# Designing a nanobody against a bacterial Aha1-like protein

The target was a bacterial protein annotated as containing an Activator of Hsp90 ATPase homologue 1/2-like C-terminal domain. The binder was a 113-residue nanobody.

Target sequence: MATKHIIWRLHLKSPPKHVFTLLNTAEGRERFWCEKSSETDTGILFEFPNGMKYIGKVYERATDKVFKIDYFHSSVAFELEKNAIGGTDLTLTNSRVSNDEYEQMKAGWVSVLLNLKAVADFGIDLRNHDQGKTWDQGYVDN

Starting nanobody: DVQLVESGGGLVQPGGSLRLSCAASESISSDTSMAWYRQGPGEQRELVAVILGEDDTNYADSVKGRFTISRDNAKNMVYLLMSNLRPEDTAVYYCNRLFGGPWGQGTQVTVSS

Modelled complex:
């Protein structure tokens, strides 16, 4: 099975502790990544605007540095480094992405990452929150 | 791009069953997540059922326990078995890759008392 990987970088004014909290808590993930989230015995539950639910196993949780999970049977890692202005340089690496899903996953991460920046640095939610206007139906803002 | 063609729709009475088929123009990897959507009269298209990889399924609450998504990779087919159909299941049904692609014409399901 052929797979690809995705790498993105995001430059944030928010310090690593704040960014890690957004990734590592249910309340944080709900502000930029999904509609509802929770911790379960087998991983992190994500509930998306289109009603899709997924449980991602946690592979690594290094406080303020690394957040790595199973995500739709791929692997996504967020690596946080403190930058020169006291903020965060974030690297996203999504590994084992199937060829058929690569283009959509690659674009989807851009949307998620810009939502993260909007929330972290500006306190703004860019998402439309409409169940019928979702990413899988071509809406970049949900 | 893989072309997907939906079939198997029709007129059925409440409580009835139908099996929808989604034929792919070429082999679909077992790792490709597939989904069924539907669009009722005057409604937005909504996600109904998902199969992630070979056997990890997820369903909208409105159809859970009544609908079953499955796939046959040897035949390049995805199925939606619909049981105990209700008038509110009336819609055009579409299959697609979960992470997007062009939409086909769909197949009409009408549940009429």
């Amino acid at each position: 099975m052929a797979t690809k990987h995705i790498i993105w970088r995001l430059h944030l004014k928010s310090p690593p502790k704040h960014v890690f909290t957004l990734l590592n808590t249910a309340e944080g993930r709900e502000r930029f990544w999904c509609e509802k989230s929770s911790e379960t015995d087998t991983g992190i539950l994500f509930e998306f605007p289109n009603g899709m639910k997924y449980i991602g196993k946690v592979y690594e949780r290094a406080t303020d540095k690394v957040f790595k999970i199973d995500y739709f049977h791929s692997s996504v890692a967020f690596e946080l480094e403190k930058n020169a202005i006291g903020g965060t340089d974030l690297t996203l690496t999504n590994s084992r992405v199937s060829n058929d899903e690569y283009e959509q996953m690659k674009a989807g991460w851009v949307s998620v990452l810009l939502n993260l920046k909007a929330v972290a640095d500006f306190g703004i939610d860019l998402r439309n929150h409409d169940q019928g206007k979702t990413w899988d139906q071509g809406y970049v803002d949900n | 791009d893989v072309q997907l063609v939906e079939s198997g729709g029709g007129l059925v009475q409440p409580g009835g069953s139908l099996r929808l088929s989604c034929a792919a123009s070429e082999s679909i990897s077992s790792d490709t997540s597939m989904a069924w959507y539907r669009q009722g009269p005057g409604e937005q298209r909504e996600l109904v059922a998902v199969i992630l990889g070979e056997d990890d399924t997820n369903y909208a609450d409105s159809v859970k326990g009544r609908f079953t998504i499955s796939r046959d990779n040897a035949k390049n087919m995805v199925y939606l078995l619909m049981s105990n159909l209700r008038p509110e299941d009336t819609a055009v049904y579409y299959c697609n890759r979960l992470f997007g692609g062009p939409w086909g014409q769909g197949t009409q399901v009408t549940v009429s008392s």

The site combined helices, strands and loops. It included the target's hydrophobic M52, Y54, F72, M105 and W135, acidic D100, E101 and D136, and polar H73, Q104 and Q137. Numbering runs sequentially along each chain and follows no antibody scheme.

All structures and binding effects here were computed, and only experiments could confirm them. Each candidate was made by mutating the running best nanobody.

## 1. F to E at position 99

In CDR3, F99 nestled against target F72, E101, Q104, M105 and W135. Against the target, the glutamate form was predicted to perform worse than the running best, and it was dropped. It could not be placed reliably, probably because a negative charge suited neither the hydrophobic patch nor the target's nearby E101.

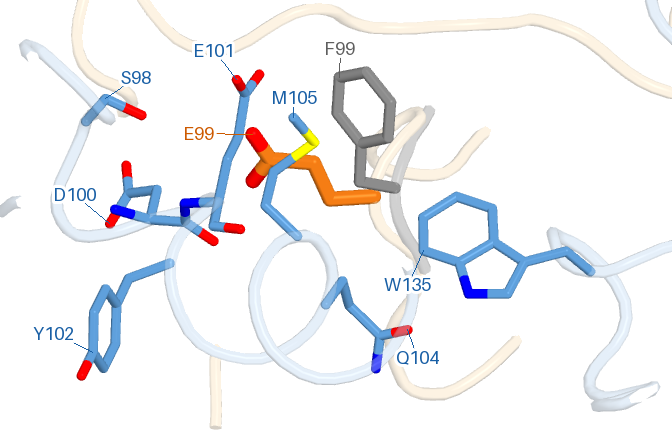
F (gray) to E (orange) at position 99, overlaid on the earlier pose, with target residues including E101, Q104, M105 and W135 in blue. Here and below, any dashes link polar atoms that lie close in one sampled model; a bond that most other predictions lack is treated as absent in the text.

## 2. L to I at position 98

L98, also in CDR3, only grazed target D136. The isoleucine variant was predicted to be the stronger binder and became the running best.

I98 lay against target M52 and F72 and made a backbone hydrogen bond to W135. Elsewhere, binder R45 gained a hydrogen bond to target Q137, while binder L52 and N58 lost their packing against target M52. Branching closer to the backbone apparently fitted this hydrophobic surface better.

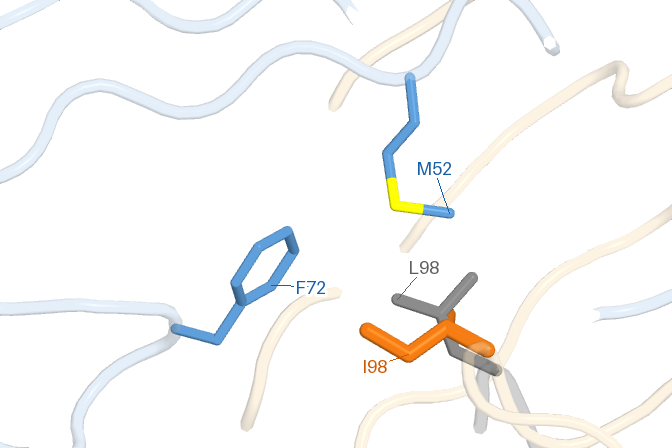
L to I at position 98, with target M52 and F72.

## 3. F to H at position 99

F99 now contacted target F72, E101, Q104 and M105. In the predictions, the histidine variant behaved as a severely compromised binder and was discarded. No dependable arrangement emerged. Like glutamate, histidine is smaller and more polar than phenylalanine, which suggested that a ring alone was not enough here.

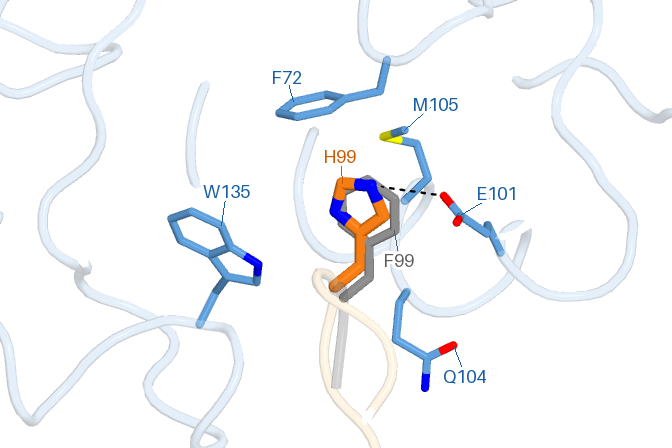
F to H at position 99, with target F72, E101, Q104, M105 and W135.

## 4. V to F at position 50

V50 in CDR2 rested on target M52. The phenylalanine variant's predicted engagement with the target faded, so valine stayed. The geometry of the complex was uncertain, but the ring may have been too bulky for the space beside that methionine.

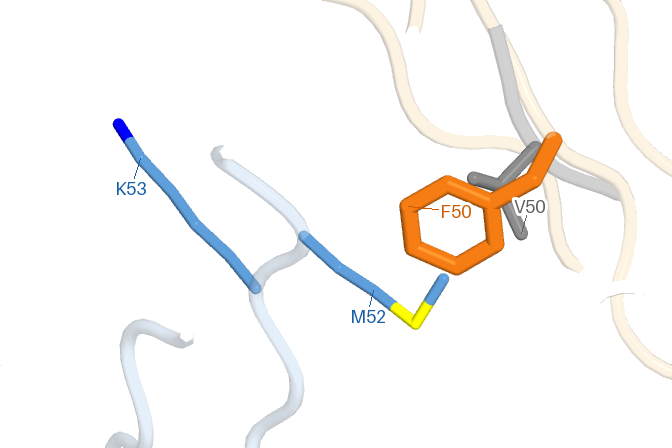
V to F at position 50, with target M52 and K53.

## 5. T to Y at position 32

T32 in CDR1 sat against target D100 and hydrogen-bonded to it. Modelling indicated that tyrosine greatly weakened the interface, and threonine was retained. The variant had no trustworthy placement. Tyrosine carries its hydroxyl on a much larger side chain, which probably did not fit.

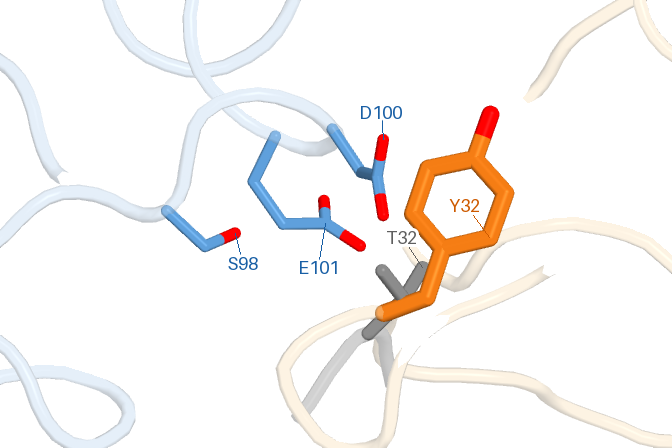
T to Y at position 32, with target S98, D100 and E101.

## 6. D to N at position 56

D56 in CDR2 brushed target Y54 and H73. Carrying asparagine, the binder was expected to attach more firmly, and this candidate became the running best. N56 made no consistent target contact, so contacts did not explain the gain. Removing a negative charge near an acidic site may have helped.

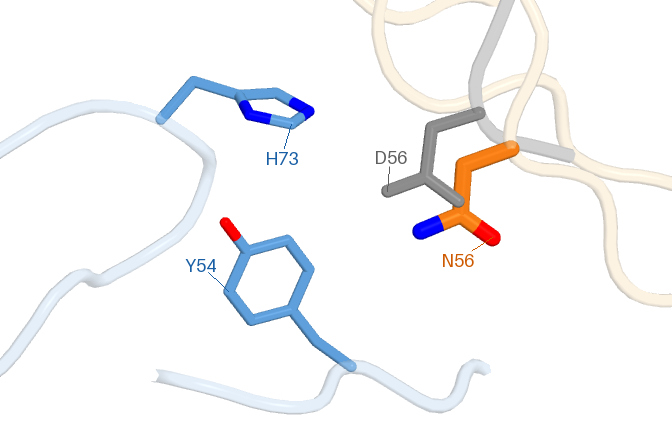
D to N at position 56, with target Y54 and H73.

## 7. G to L at position 53

G53 in CDR2 made marginal contact with target H73. The leucine form was predicted to perform far worse than the running best and was set aside. Its position on the target was unresolved. The loop may have needed glycine's backbone freedom or lacked room for a side chain.

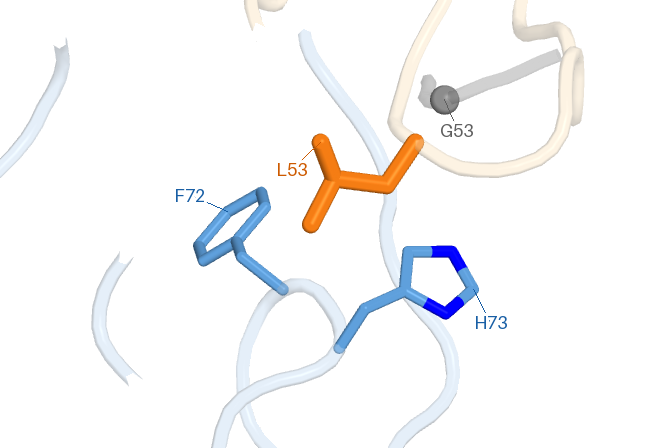
G to L at position 53, with target F72 and H73.

## 8. I to F at position 98 and G to T at position 100

In CDR3, I98 contacted target M52, F72 and W135, while G100 skimmed target Q104 and D136. The double variant was modelled as a much weaker binder and was not kept. It yielded no reliable complex. Both mutations added bulk, and this candidate could not separate their effects.

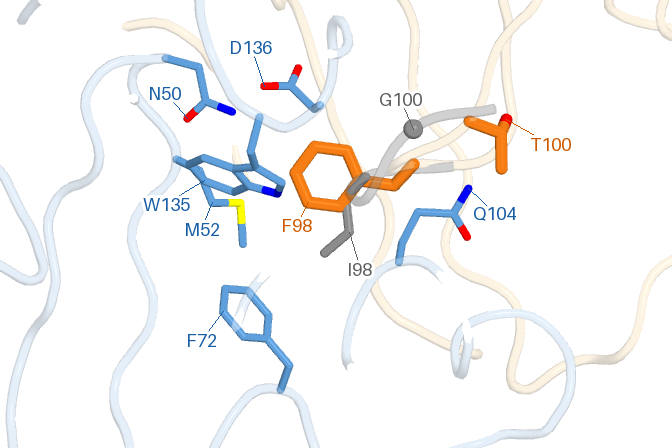
I to F at position 98 and G to T at position 100, with target residues including M52, F72, Q104 and D136.

## 9. L to K at position 52

The binder's L52, in CDR2, leaned on target Y54 and F72. The lysine variant behaved as a badly compromised binder in the predictions, so leucine remained. No convincing binding mode appeared, plausibly because burying a charge against those two rings was costly.

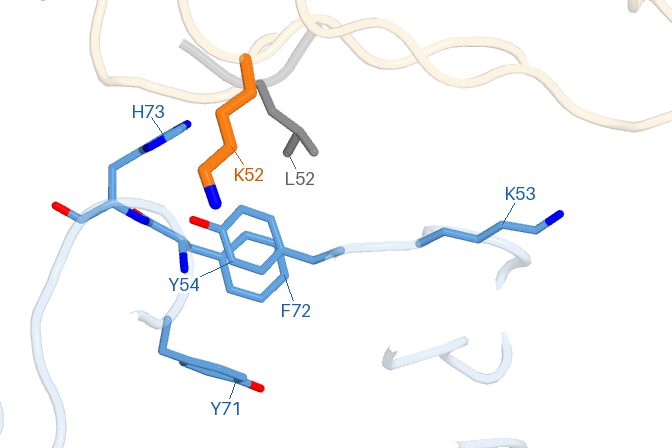
L to K at position 52, overlaid on the earlier pose, with target residues including K53, Y54 and F72.

## 10. D to I at position 31 and L to I at position 52

D31 in CDR1 lightly touched target M1 and E101, and binder L52 lay against target Y54 and F72. The variant's predicted engagement with the target intensified, and both mutations were carried forward.

I31 packed against target D100, and I52 kept both aromatic partners. Binder T32 traded packing against target D100 for a hydrogen bond to target S98, and binder S29 lost a backbone hydrogen bond to target D100. New packing or the removal of a charge near the target's acids may have contributed, but neither mutation was tested alone.

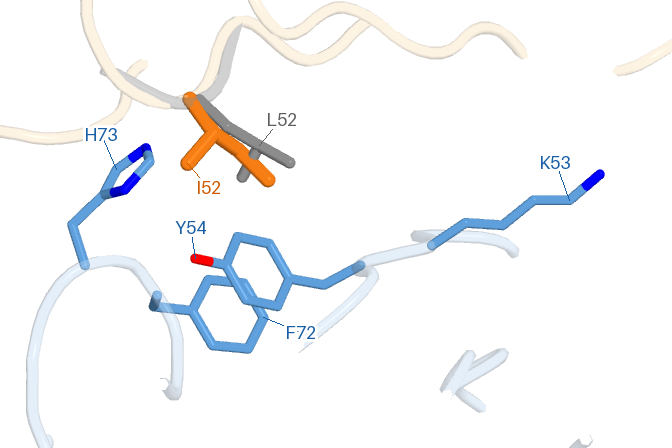
L to I at position 52, with target K53, Y54, F72 and H73.

## 11. I to E at position 31 and F to I at position 99

I31 contacted target D100, and F99 contacted target F72, E101, Q104 and M105. Modelling indicated that the pair sharply weakened the interface, and both were rejected. The new contacts could not be established. Charge repulsion at position 31, loss of the ring at 99, or both could have been responsible.

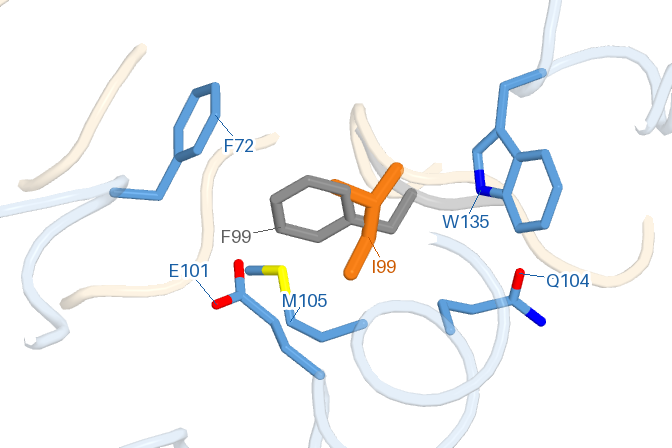
F to I at position 99, with target F72, E101, Q104, M105 and W135.

## 12. I to F at position 98

I98 bridged target M52 and F72, with a backbone hydrogen bond to target W135. Carrying phenylalanine, the binder was expected to attach far less firmly, so isoleucine stayed.

F98 touched target M52 and D136 but lost F72 and W135. Binder L47, I52 and F99 lost packing against target M52, Y54 and F72, respectively, although binder Y37, I52 and N56 gained other contacts. The larger ring seemingly disturbed the hydrophobic center, and could by itself have accounted for the loss in candidate 8.

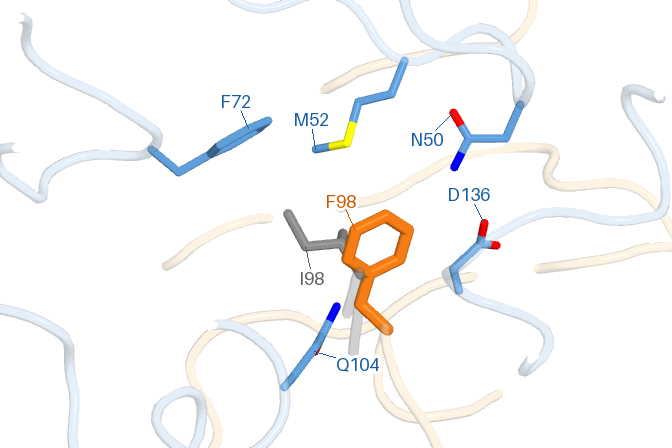
I to F at position 98, with target N50, M52, F72, Q104 and D136.

## 13. I to E at position 52

The binder's I52 rested against target Y54 and F72. The glutamate form was predicted to perform far worse than the running best and was dropped. Like the lysine variant, it could not be positioned with confidence, suggesting that this aromatic patch disfavored charge of either sign.

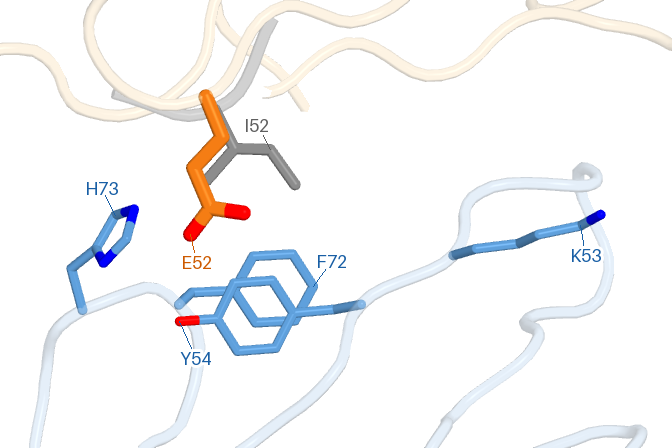
I to E at position 52, overlaid on the earlier pose, with target K53, Y54, F72 and H73.

## 14. N to Q at position 58

N58 in CDR2 hydrogen-bonded to the backbone of target K53. The glutamine variant was computed to be neither clearly stronger nor weaker, and the running best stood.

Q58 kept the bond and added packing against target K53. Binder Q44 lost contact with target G132, while binder K64 no longer sat near the like charge of target K53. These changes may have roughly balanced.

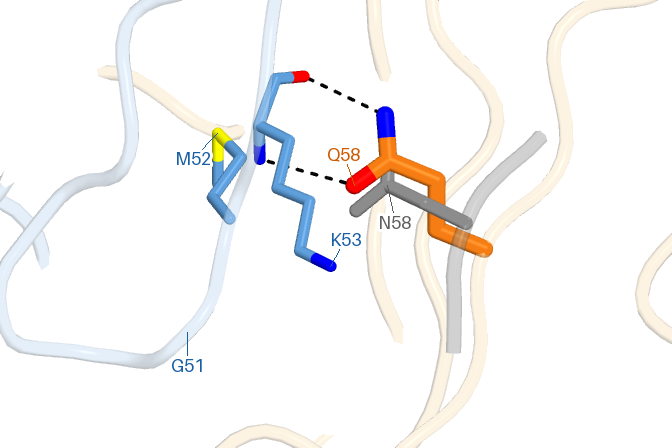
N to Q at position 58, with target G51, M52 and K53.

## 15. T to E at position 32

T32 now touched target H73 and hydrogen-bonded to target S98. The glutamate variant behaved as a heavily compromised binder in the predictions and was discarded. Its placement was unreliable. As with tyrosine, size was a plausible cause, perhaps compounded by repulsion from target E101.

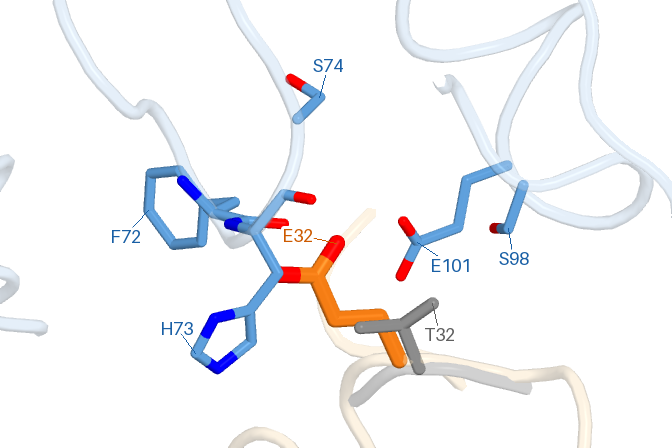
T to E at position 32, overlaid on the earlier pose, with target residues including H73, S98 and E101.

## The final design

The overall best was candidate 10, which carried D to I at position 31, L to I at 52, D to N at 56 and L to I at 98. It was predicted to bind far better than the starting nanobody, with a confidently modelled interface.

Final sequence: DVQLVESGGGLVQPGGSLRLSCAASESISSITSMAWYRQGPGEQRELVAVIIGEDNTNYADSVKGRFTISRDNAKNMVYLLMSNLRPEDTAVYYCNRIFGGPWGQGTQVTVSS

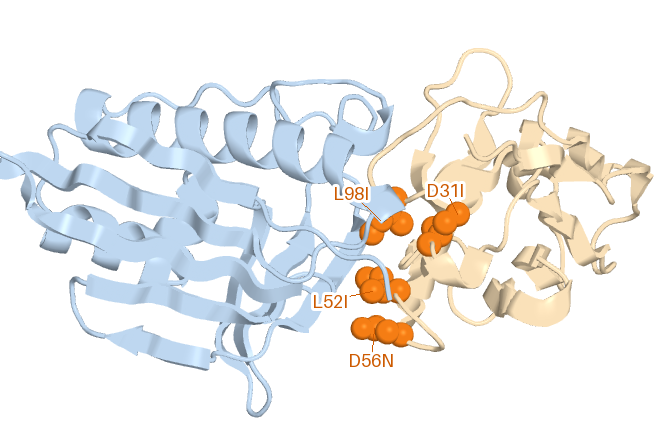
The final complex, with the target in pale blue, the binder in pale orange and the mutated side chains as orange spheres.

## What the target wanted from a binder

The predictions favored closely fitted hydrophobic side chains over target M52, Y54, F72 and M105. On the binder, that meant isoleucine at 98, phenylalanine at 99, compact valine at 50, and isoleucine or leucine at 52.

Around this center, they favored small threonine at 32, glycine at 53 and neutral asparagine at 56, and accepted either amide at 58. Isoleucine at 31 was supported only alongside the mutation at 52. Binder S33, Y37, R45 and R97 supplied hydrogen bonds to target E101, D136, Q137 and D100, respectively, but were never varied.

The predictions argued against bulky replacements at binder positions 32, 50, 53 and 98, either charge at 52, polar side chains at 99, and acidic ones at 32, 56 and possibly 31.